# Side-chain preferences of an antibody Fv designed against archaeal ribonuclease P protein component 1

The binder, an antibody Fv, covered a patch of β-strands and adjoining loops on archaeal ribonuclease P protein component 1. On this surface, valine and isoleucine side chains lay among acidic and basic ones.

Target sequence: MITPYNILRHELIGLDVEIVEASNPSLVGVKGRVVDETRNTLIIEKSNGKEIVVPKDIAVFKFKLGDNKYVKVIGSLLIGRPEDRLKRKIKNIYPY

Starting design: VH: QITLKESGPTLVKPTQTLTLTCTVSGFSLDSAIVHWIRQPPGKALEWLGVIFRNGKPRYNAAFMSRLTITKDNSKNQVVLTMNNMDPVDTATYYCARTDGGYAALAYWGQGTLVTVSS VL: DIQMTQSPSSLSASVGDRVTITCKASQDIYNQLAWYQQKPGKAPKLLIYDRSDRATGVPDRFSGSGYGTDFTFTISSLQPEDIATYFCQQNLESPYTFGQGTKLEIK

Folding the sequences together gives this model.
């Protein structure tokens, strides 16, 4: 079960996501489902079937955890693959 | 050493199905994103599609009705299948992968020329 | 789809010249642009990614700049081995489209 306390340690593939802040304003409001990630990026499939490559460290992401349950994560905290994030301390996770 | 190598037929007749295999070494397909690109003689590179680490493919909409990309991690192979080939599909076909980042393609196979003619 | 337009389509220059190639995107791609070199009969070679970062082993005479829709690739001092076709590619959104290419020749 994914919670606000373990999301940094969890694989993000399959989660519904929205970009709520970004250094590039035109990325704000982009939403879809995470289809893959690299060390530095999330790859998000939009509803039109196109994928977009979003750098983690320029954005704040809102992930859906369940019915009316969301978490907002500063994207720089998502740097690295899930297995690498498992080795780090959890610092700043805020329930939405 | 990271390598990718395309293999398959070099001559295909119109309407036939093309199957190309990208054999990789020096990395695990579980850890990499692999793309297919083609280049008609003397023309621009065309992005065909990608297969993600989890085996889910994505295709250029222009080819989506004819294109299938699959992989077998245990065989170190990514397979491209393109149905209903036409002479305009004559091109060099490449498989390529990113280097831990984005869609920038750091490692390329040598390419294989596929000629479509009767 | 995002279209990438390169100019010029070809150019000739002398050894030692500064060479500039441009690439224009049909929409804002920020800094998500790569440049490739392709010699006859060979696969493309990645030179520049993220607009301005050189790939491993790429000489410092190759550089990239720009942001948004207008991008520039520069060879500061042309060498004989730089004869090739050069392509840009946007890395923002699928399909990850390429420019038409610029064929570079030595006078």
């Amino acid at each position: 079960m994914i919670t606000p306390y373990n999301i940094l340690r969890h694989e993000l593939i399959g989660l519904d996501v929205e970009i709520v802040e970004a250094s590039n304003p035109s990325l704000v409001g982009v939403k879809g489902r995470v289809v893959d990630e690299t060390r530095n990026t999330l790859i998000i499939e939009k509803s039109n079937g196109k994928e977009i490559v979003v750098p983690k460290d320029i954005a704040v992401f809102k992930f859906k955890l369940g019915d009316n349950k969301y978490v907002k994560v500063i994207g720089s905290l998502l740097i690295g693959r899930p297995e690498d994030r498992l080795k780090r301390k959890i610092k700043n996770i805020y329930p939405y | 050493q990271i390598t990718l190598k395309e293999s398959g037929p070099t001559l295909v007749k119109p309407t036939q199905t093309l199957t190309l295999t990208c054999t990789v070494s020096g990395f695990s397909l579980d850890s990499a994103i692999v793309h297919w690109i083609r280049q008609p003689p003397g023309k621009a590179l065309e992005w065909l599609g990608v297969i993600f680490r989890n085996g889910k493919p994505r295709y250029n909409a222009a080819f989506m009705s004819r294109l299938t990309i699959t992989k077998d991690n245990s065989k170190n192979q990514v397979v491209l299948t393109m149905n209903n080939m036409d002479p305009v599909d004559t091109a060099t076909y490449y498989c390529a992968r990113t280097d831990g980042g984005y869609a920038a393609l750091a490692y390329w196979g040598q390419g294989t020329l596929v000629t479509v003619s009767s | 789809d995002i279209q990438m337009t390169q100019s010029p389509s070809s150019l000739s220059a002398s050894v030692g010249d500064r060479v500039t190639i441009t690439c224009k995107a049909s929409q804002d791609i920020y800094n998500q642009l790569a440049w490739y070199q392709q010699k006859p009969g060979k696969a493309p070679k990645l030179l520049i990614y993220d607009r301005s970062d050189r790939a491993t082993g790429v000489p410092d005479r190759f550089s990239g700049s720009g942001y948004g829709t207008d991008f520039t690739f520069t060879i500061s001092s042309l060498q004989p081995e730089d004869i090739a076709t050069y392509f840009c590619q946007q890395n923002l959104e699928s399909p990850y489209t390429f420019g038409q290419g610029t064929k570079l020749e030595i006078k």

All structures, and every gain, loss or lack of change in binding, were estimated computationally rather than measured. Numbering is sequential along each chain. Binder residues are labelled VH or VL, and unlabelled residues belong to the target. Each trial was built on and compared with the current lead, initially the starting design.

(1) The first trial put threonine in place of VL Ser94, a CDR-L3 residue that lay against Glu51 and hydrogen-bonded to its backbone. With this mutation, binding was expected to stay about level, and the current lead was retained. Threonine kept the backbone bonds and added a hydrogen bond to Glu51, while VL Tyr96 lost its own. These and other small shifts apparently cancelled out.

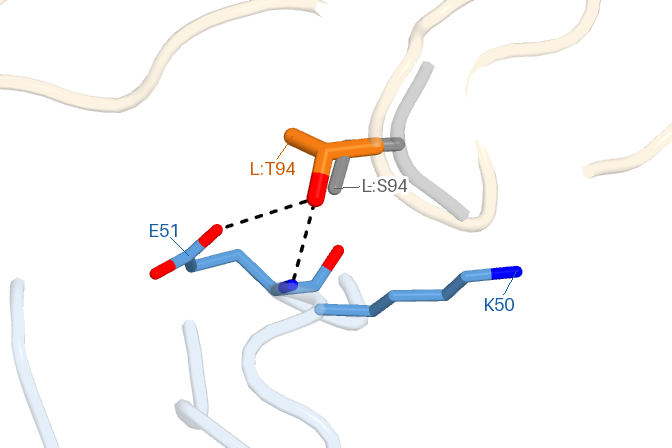
Threonine (orange) in place of VL Ser94 (gray), with target Lys50 and Glu51 in blue. Here and below, any dashes link polar atoms that lie close in one sampled model; a bond that most other predictions lack is treated as absent in the text.

(2) Tryptophan was introduced in place of VH Arg58, which formed a salt bridge from CDR-H2 to Glu45 and rested against Glu51. For this variant, predicted binding was far weaker than the current lead's. The complex could not be modelled reliably, but a bulky neutral ring was probably a poor substitute for a positive charge beside two glutamates.

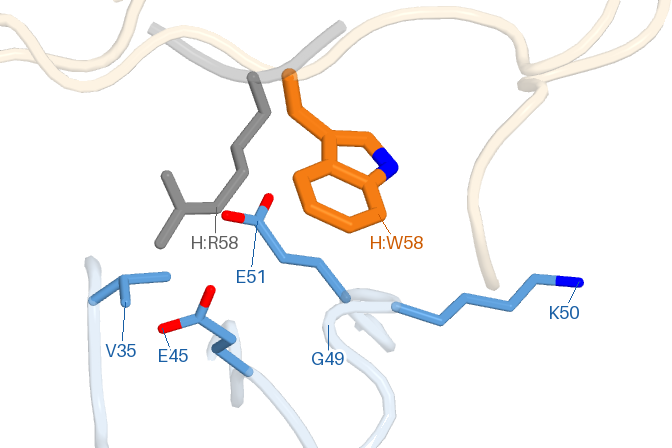
Tryptophan in place of VH Arg58, with target Val35, Glu45 and Glu51.

(3) Isoleucine was tested in place of VH Asn54, which only grazed Ile13 and Val35. The computed change in binding was a large decrease. No dependable structure emerged, and the asparagine's slight contacts did not explain the loss. The CDR-H2 loop may have accommodated a branched, nonpolar residue poorly.

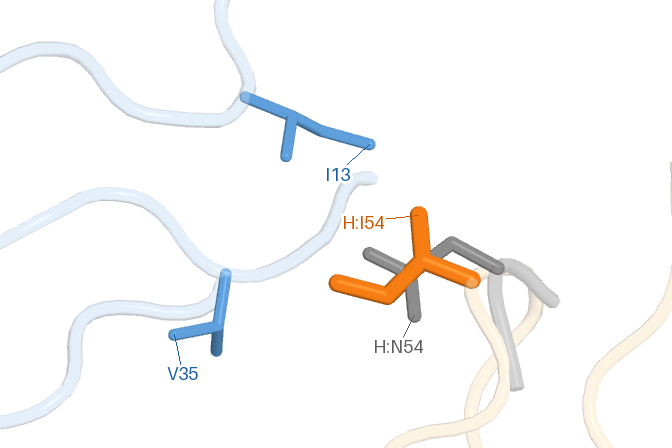
Isoleucine in place of VH Asn54, with target Ile13 and Val35.

(4) Arginine was put in place of VL Ser94, the backbone partner of Glu51. The modelled interaction suffered greatly, leaving the binder's placement uncertain. Although arginine could in principle pair with glutamate, this closely apposed site probably had room only for something as small as serine or threonine.

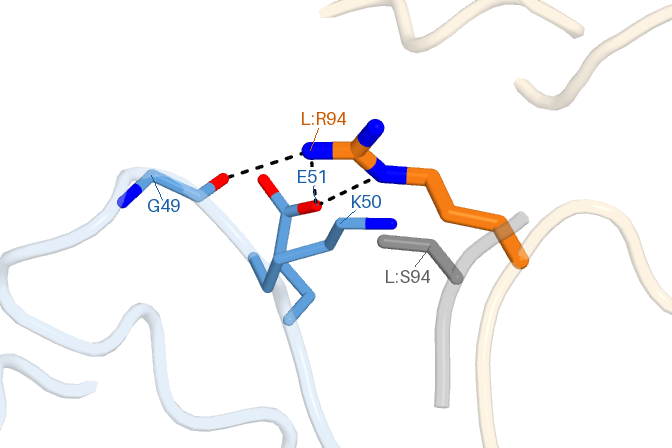
Arginine in place of VL Ser94, with target Gly49, Lys50 and Glu51.

(5) Aspartate was introduced in place of VH Gly101, a CDR-H3 residue in marginal contact with Thr38. In the modelled complex, the variant bound more favorably, and it became the current lead. The aspartate lay against Arg39 and made backbone hydrogen bonds with Thr38 and Asn40. Among other shifts, VH Arg53 gained a salt bridge to Glu11 and lost its hydrogen bond to Glu37. Replacing glycine may have steadied the loop, and a negative charge plausibly suited Arg39 even without a salt bridge.

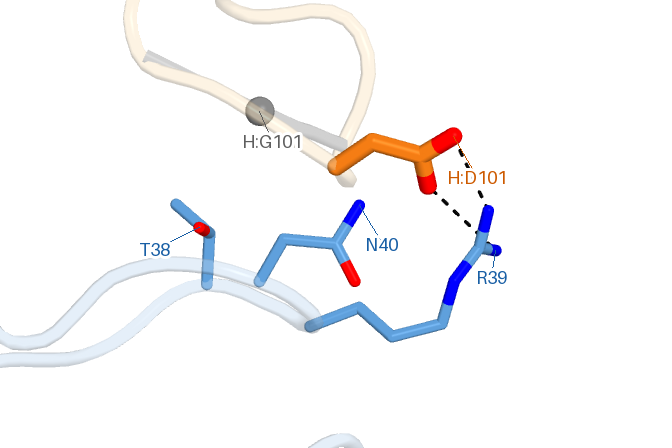
Aspartate in place of VH Gly101, with target Thr38, Arg39 and Asn40.

(6) Tyrosine was tested in place of VH Arg58, which still paired with Glu45 and touched Glu51. Once this mutation was made, binding was expected to fall sharply relative to the current lead. No reliable arrangement was obtained. As with tryptophan, the likely cause was the missing positive charge, which a hydroxyl group could not supply.

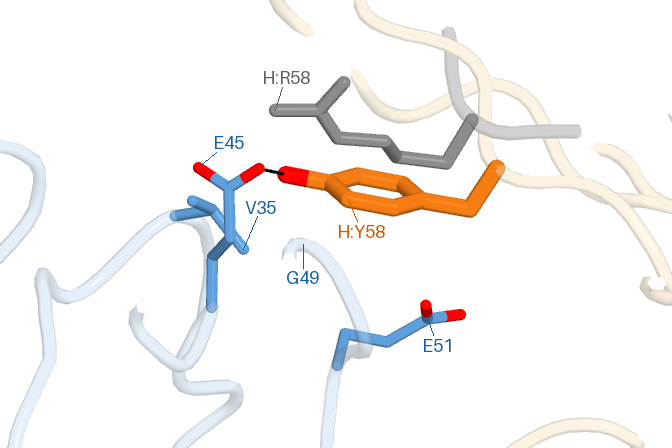
Tyrosine in place of VH Arg58, with target Val35, Glu45 and Glu51.

(7) This trial combined tyrosine in place of VH Arg53 with tryptophan in place of VL Tyr96. The arginine had formed salt bridges with Glu11 and Asp36, while VL Tyr96 had rested on Val53. For the pair, expected binding was much weaker than the current lead's, and the geometry was unresolved. Lost charge pairing, crowding near Val53, or both could have been responsible.

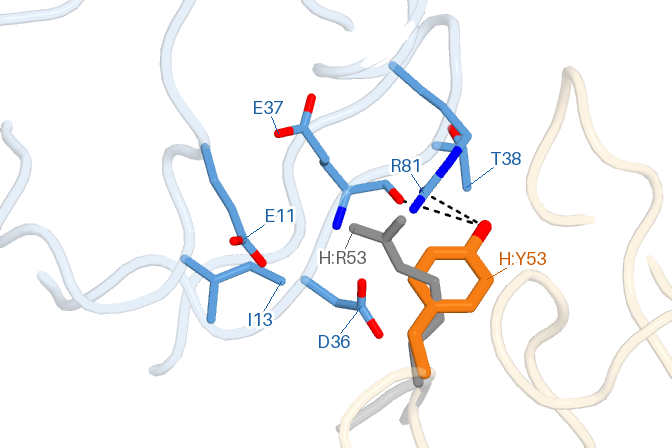
Tyrosine in place of VH Arg53, with target Glu11, Asp36 and Arg81.

(8) Glutamine was put in place of VH Phe52, whose ring sat against Val35, Asp36, Ile43 and Glu51. The predicted effect was a decrease in binding. Glutamine still touched Asp36 and made a hydrogen bond to Glu51, but it lost the contacts with Val35 and Ile43. A polar bond apparently could not compensate for leaving this hydrophobic patch less well covered.

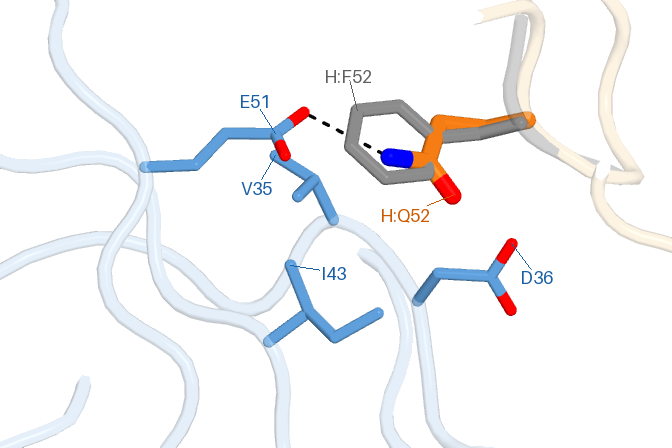
Glutamine in place of VH Phe52, with target Val35, Asp36, Ile43 and Glu51.

(9) Arginine was introduced in place of VL Glu93, which formed a salt bridge from CDR-L3 to Lys46 and lay alongside Lys50. The interaction was predicted to suffer severely. No trustworthy complex resulted, but reversing the charge beside two lysines presumably turned attraction into repulsion.

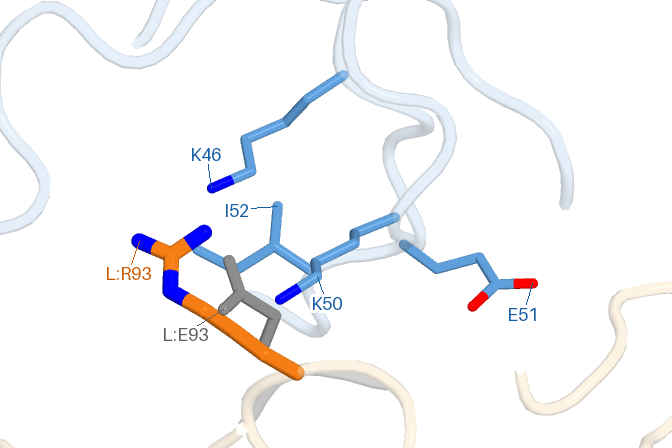
Arginine in place of VL Glu93, overlaid on the earlier design's pose, with target Lys46 and Lys50.

(10) Phenylalanine was tested in place of VH Ile33, a CDR-H1 residue resting against Asp36. As modelled, the variant bound far less favorably than the current lead and had no well-defined orientation. The larger ring may have crowded Asp36, which VH Phe52 and VH Arg53 also contacted.

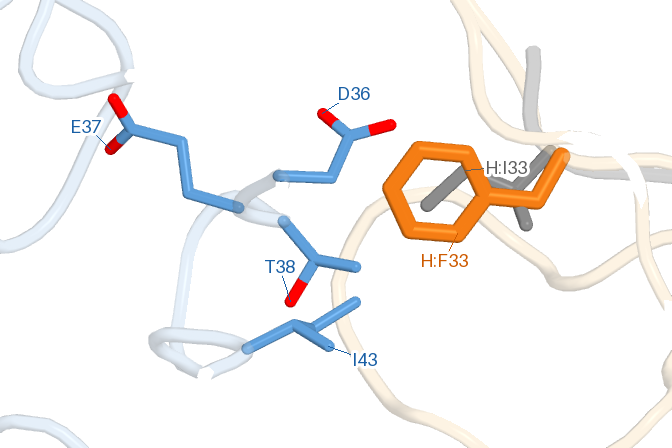
Phenylalanine in place of VH Ile33, overlaid on the earlier design's pose, with target Asp36 and Ile43.

(11) Aspartate in place of VH Asn54 was combined with histidine in place of VL Tyr30. The asparagine had brushed Ile13 and Val35, while the CDR-L1 tyrosine had hydrogen-bonded to Ser23 and touched Asn24 and Ile58. With both mutations present, binding was expected to increase, and the variant became the current lead. The aspartate only grazed Ile13, the histidine retained just the Asn24 contact, and VH Arg53 lost its salt bridge to Glu11. The contacts therefore did not explain the gain, and neither mutation could be credited alone.

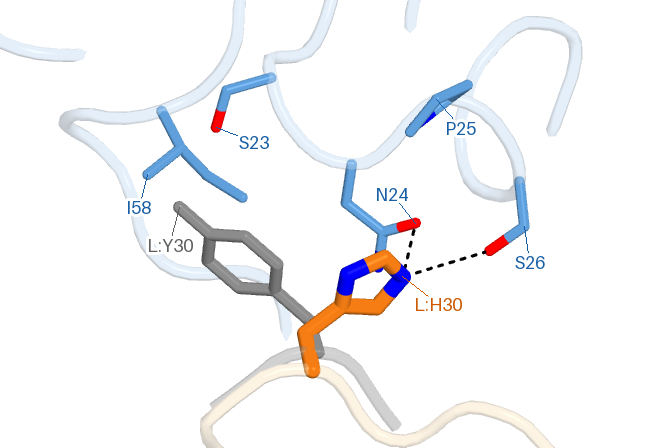
Histidine in place of VL Tyr30, with target Ser23, Asn24 and Ile58.

(12) Threonine was put in place of VH Ala103, a CDR-H3 residue that scarcely reached Val53. For this variant, predicted binding was stronger, and it became the current lead. Threonine sat against Val53, neighboring VH Tyr102 settled against Asn40 and Thr41, and VH Arg53 regained its salt bridge to Glu11, although VH Asp101 lost one hydrogen bond to Asn40. The modestly larger side chain probably filled a gap left by alanine.

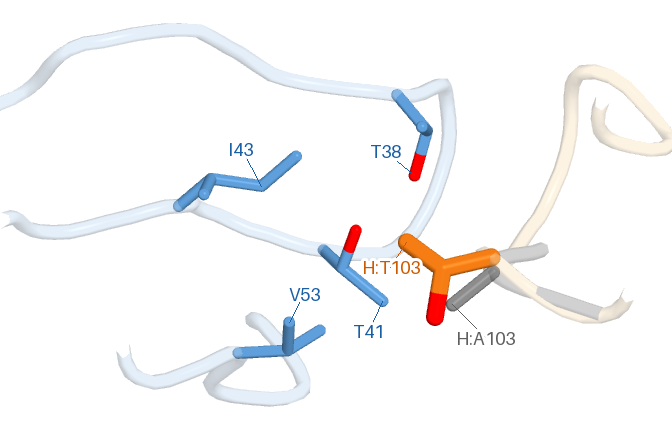
Threonine in place of VH Ala103, with target Thr41, Ile43 and Val53.

(13) This trial paired arginine in place of VH Asp101 with lysine in place of VL Ser94. The aspartate had engaged Thr38, Arg39 and Asn40, and the serine had bonded to the Glu51 backbone. The computed result was a large loss of binding, with no credible structure to inspect. Repulsion from Arg39 and crowding at Glu51 were both plausible, but could not be separated.

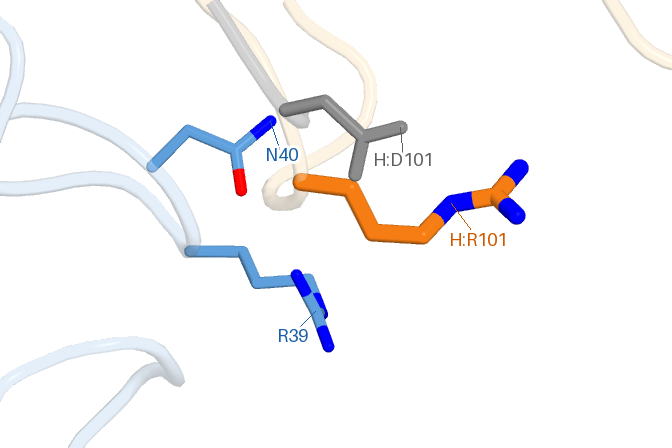
Arginine in place of VH Asp101, with target Arg39 and Asn40.

(14) Phenylalanine was again introduced in place of VH Ile33, which still touched Asp36 in the current lead. The predicted interaction suffered heavily, and the binder could not be placed with confidence. The mutations adopted since trial 10 had apparently made no more room for the ring.

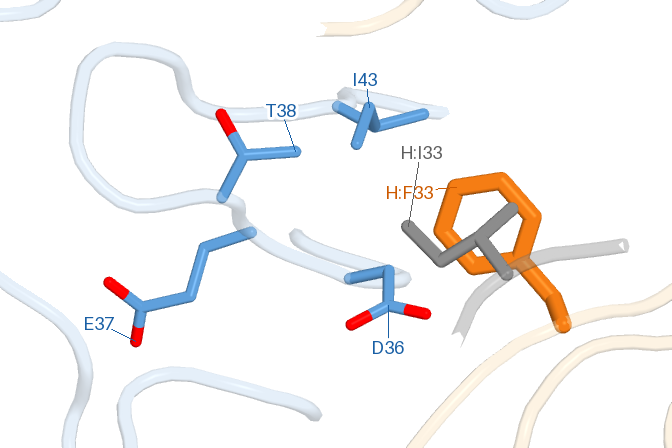
Phenylalanine in place of VH Ile33, with target Asp36, Thr38 and Ile43.

(15) Lysine in place of VH Arg53 was tested with phenylalanine in place of VH Arg58. The first arginine had paired with Glu11 and Asp36, and the second with Glu45. In the calculations, the variant bound much less favorably than the current lead, and its contacts remained uncertain. The earlier aromatic replacements of VH Arg58 suggested that phenylalanine might account for the loss, so the effect of lysine stayed unknown.

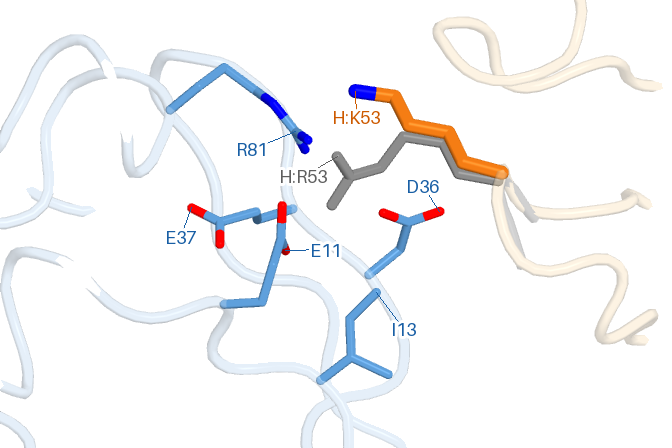
Lysine in place of VH Arg53, overlaid on the earlier design's pose, with target Glu11 and Asp36.

(16) Tyrosine in place of VL Asn91 was combined with phenylalanine in place of VL Tyr96. The asparagine had lightly touched Val53, whereas VL Tyr96 had rested on it and hydrogen-bonded to Glu51. Once both mutations were included, binding was expected to decrease relative to the current lead. The new tyrosine still only grazed Val53, and phenylalanine kept its Val53 contact but lost the bond to Glu51, which gained bonds to VH Arg58 and VL Ser94. Either the missing hydroxyl or the added bulk at VL position 91 may have been costly.

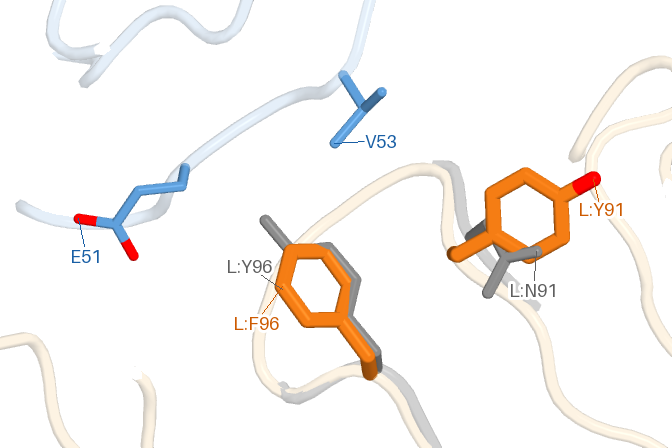
Phenylalanine in place of VL Tyr96 and tyrosine in place of VL Asn91, with target Glu51 and Val53.

(17) Glycine in place of VH Arg53 was paired with alanine in place of VL Tyr96. The arginine had contacted Glu11, Asp36 and Arg81, and the tyrosine Glu51 and Val53. For this pair, expected binding was far weaker than the current lead's. No reliable complex was found, probably because side-chain contacts were removed from both domains at once, although each mutation's share was unknown.

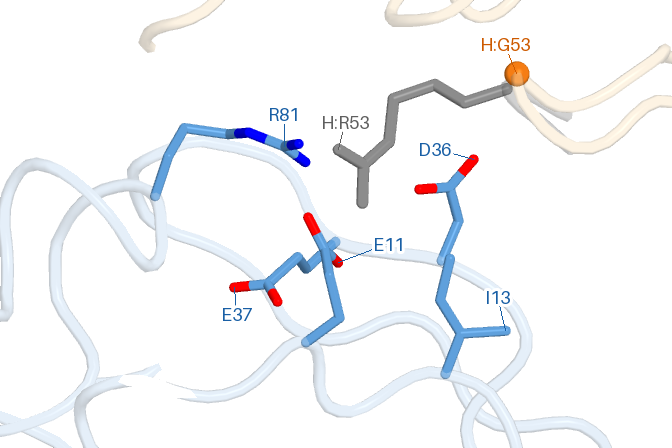
Glycine in place of VH Arg53, overlaid on the earlier design's pose, with target Glu11, Asp36 and Arg81.

(18) Arginine was tested again in place of VL Ser94, which remained bonded to the Glu51 backbone. The predicted change in binding was a steep decrease, and the binding geometry was undetermined. The agreement with trial 4 supported the inference that a long side chain disturbed the backbone pairing.

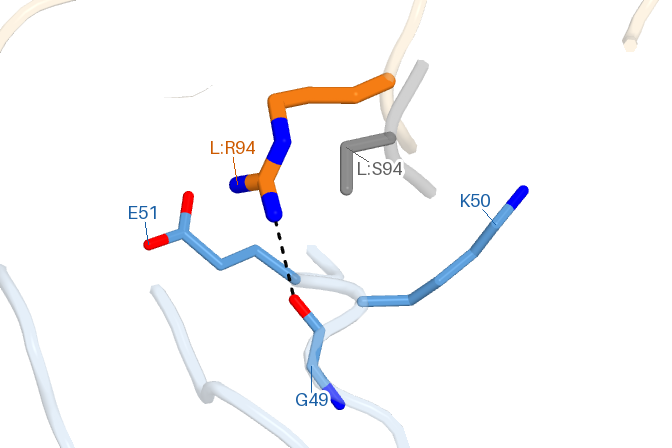
Arginine in place of VL Ser94, with target Gly49, Lys50 and Glu51.

The best design overall was that of trial 12, which had a confidently modelled interface and was predicted to bind far better than the starting design. It carried aspartate in place of both VH Asn54 and VH Gly101, threonine in place of VH Ala103, and histidine in place of VL Tyr30.

Final design: VH: QITLKESGPTLVKPTQTLTLTCTVSGFSLDSAIVHWIRQPPGKALEWLGVIFRDGKPRYNAAFMSRLTITKDNSKNQVVLTMNNMDPVDTATYYCARTDGDYTALAYWGQGTLVTVSS VL: DIQMTQSPSSLSASVGDRVTITCKASQDIHNQLAWYQQKPGKAPKLLIYDRSDRATGVPDRFSGSGYGTDFTFTISSLQPEDIATYFCQQNLESPYTFGQGTKLEIK

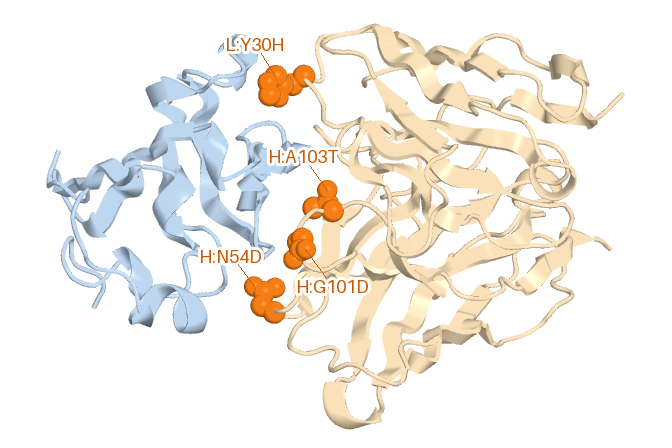
The final complex, with the target in pale blue, the binder in pale orange and side chains differing from the starting design as orange spheres.

Taken together, the predictions favored a binder that covered the target's hydrophobic strand residues and complemented the surrounding charges. They preferred an aromatic ring at VH 52 over Val35 and Ile43, arginine at VH 58 beside Glu45, and an acidic residue at VL 93 beside Lys46 and Lys50. Arginine at VH 53, facing Glu11 and Asp36, and tyrosine at VL 96, facing Glu51 and Val53, also appeared worth keeping, although neither was mutated alone.

The models also favored a close fit along the target's backbone. VL Leu92 and VL Ser94 paired with the main chain of Val53 and Glu51, with serine or threonine suiting VL 94. CDR-H3 did better with aspartate at VH 101 against Arg39 and threonine at VH 103 against Val53, while aspartate at VH 54 and histidine at VL 30 were supported only as a pair. The predictions argued against reversing the charge at VL 93, making VH 52 polar, or placing aromatic rings at VH 33 or VH 58, isoleucine at VH 54, or a long basic side chain at VL 94.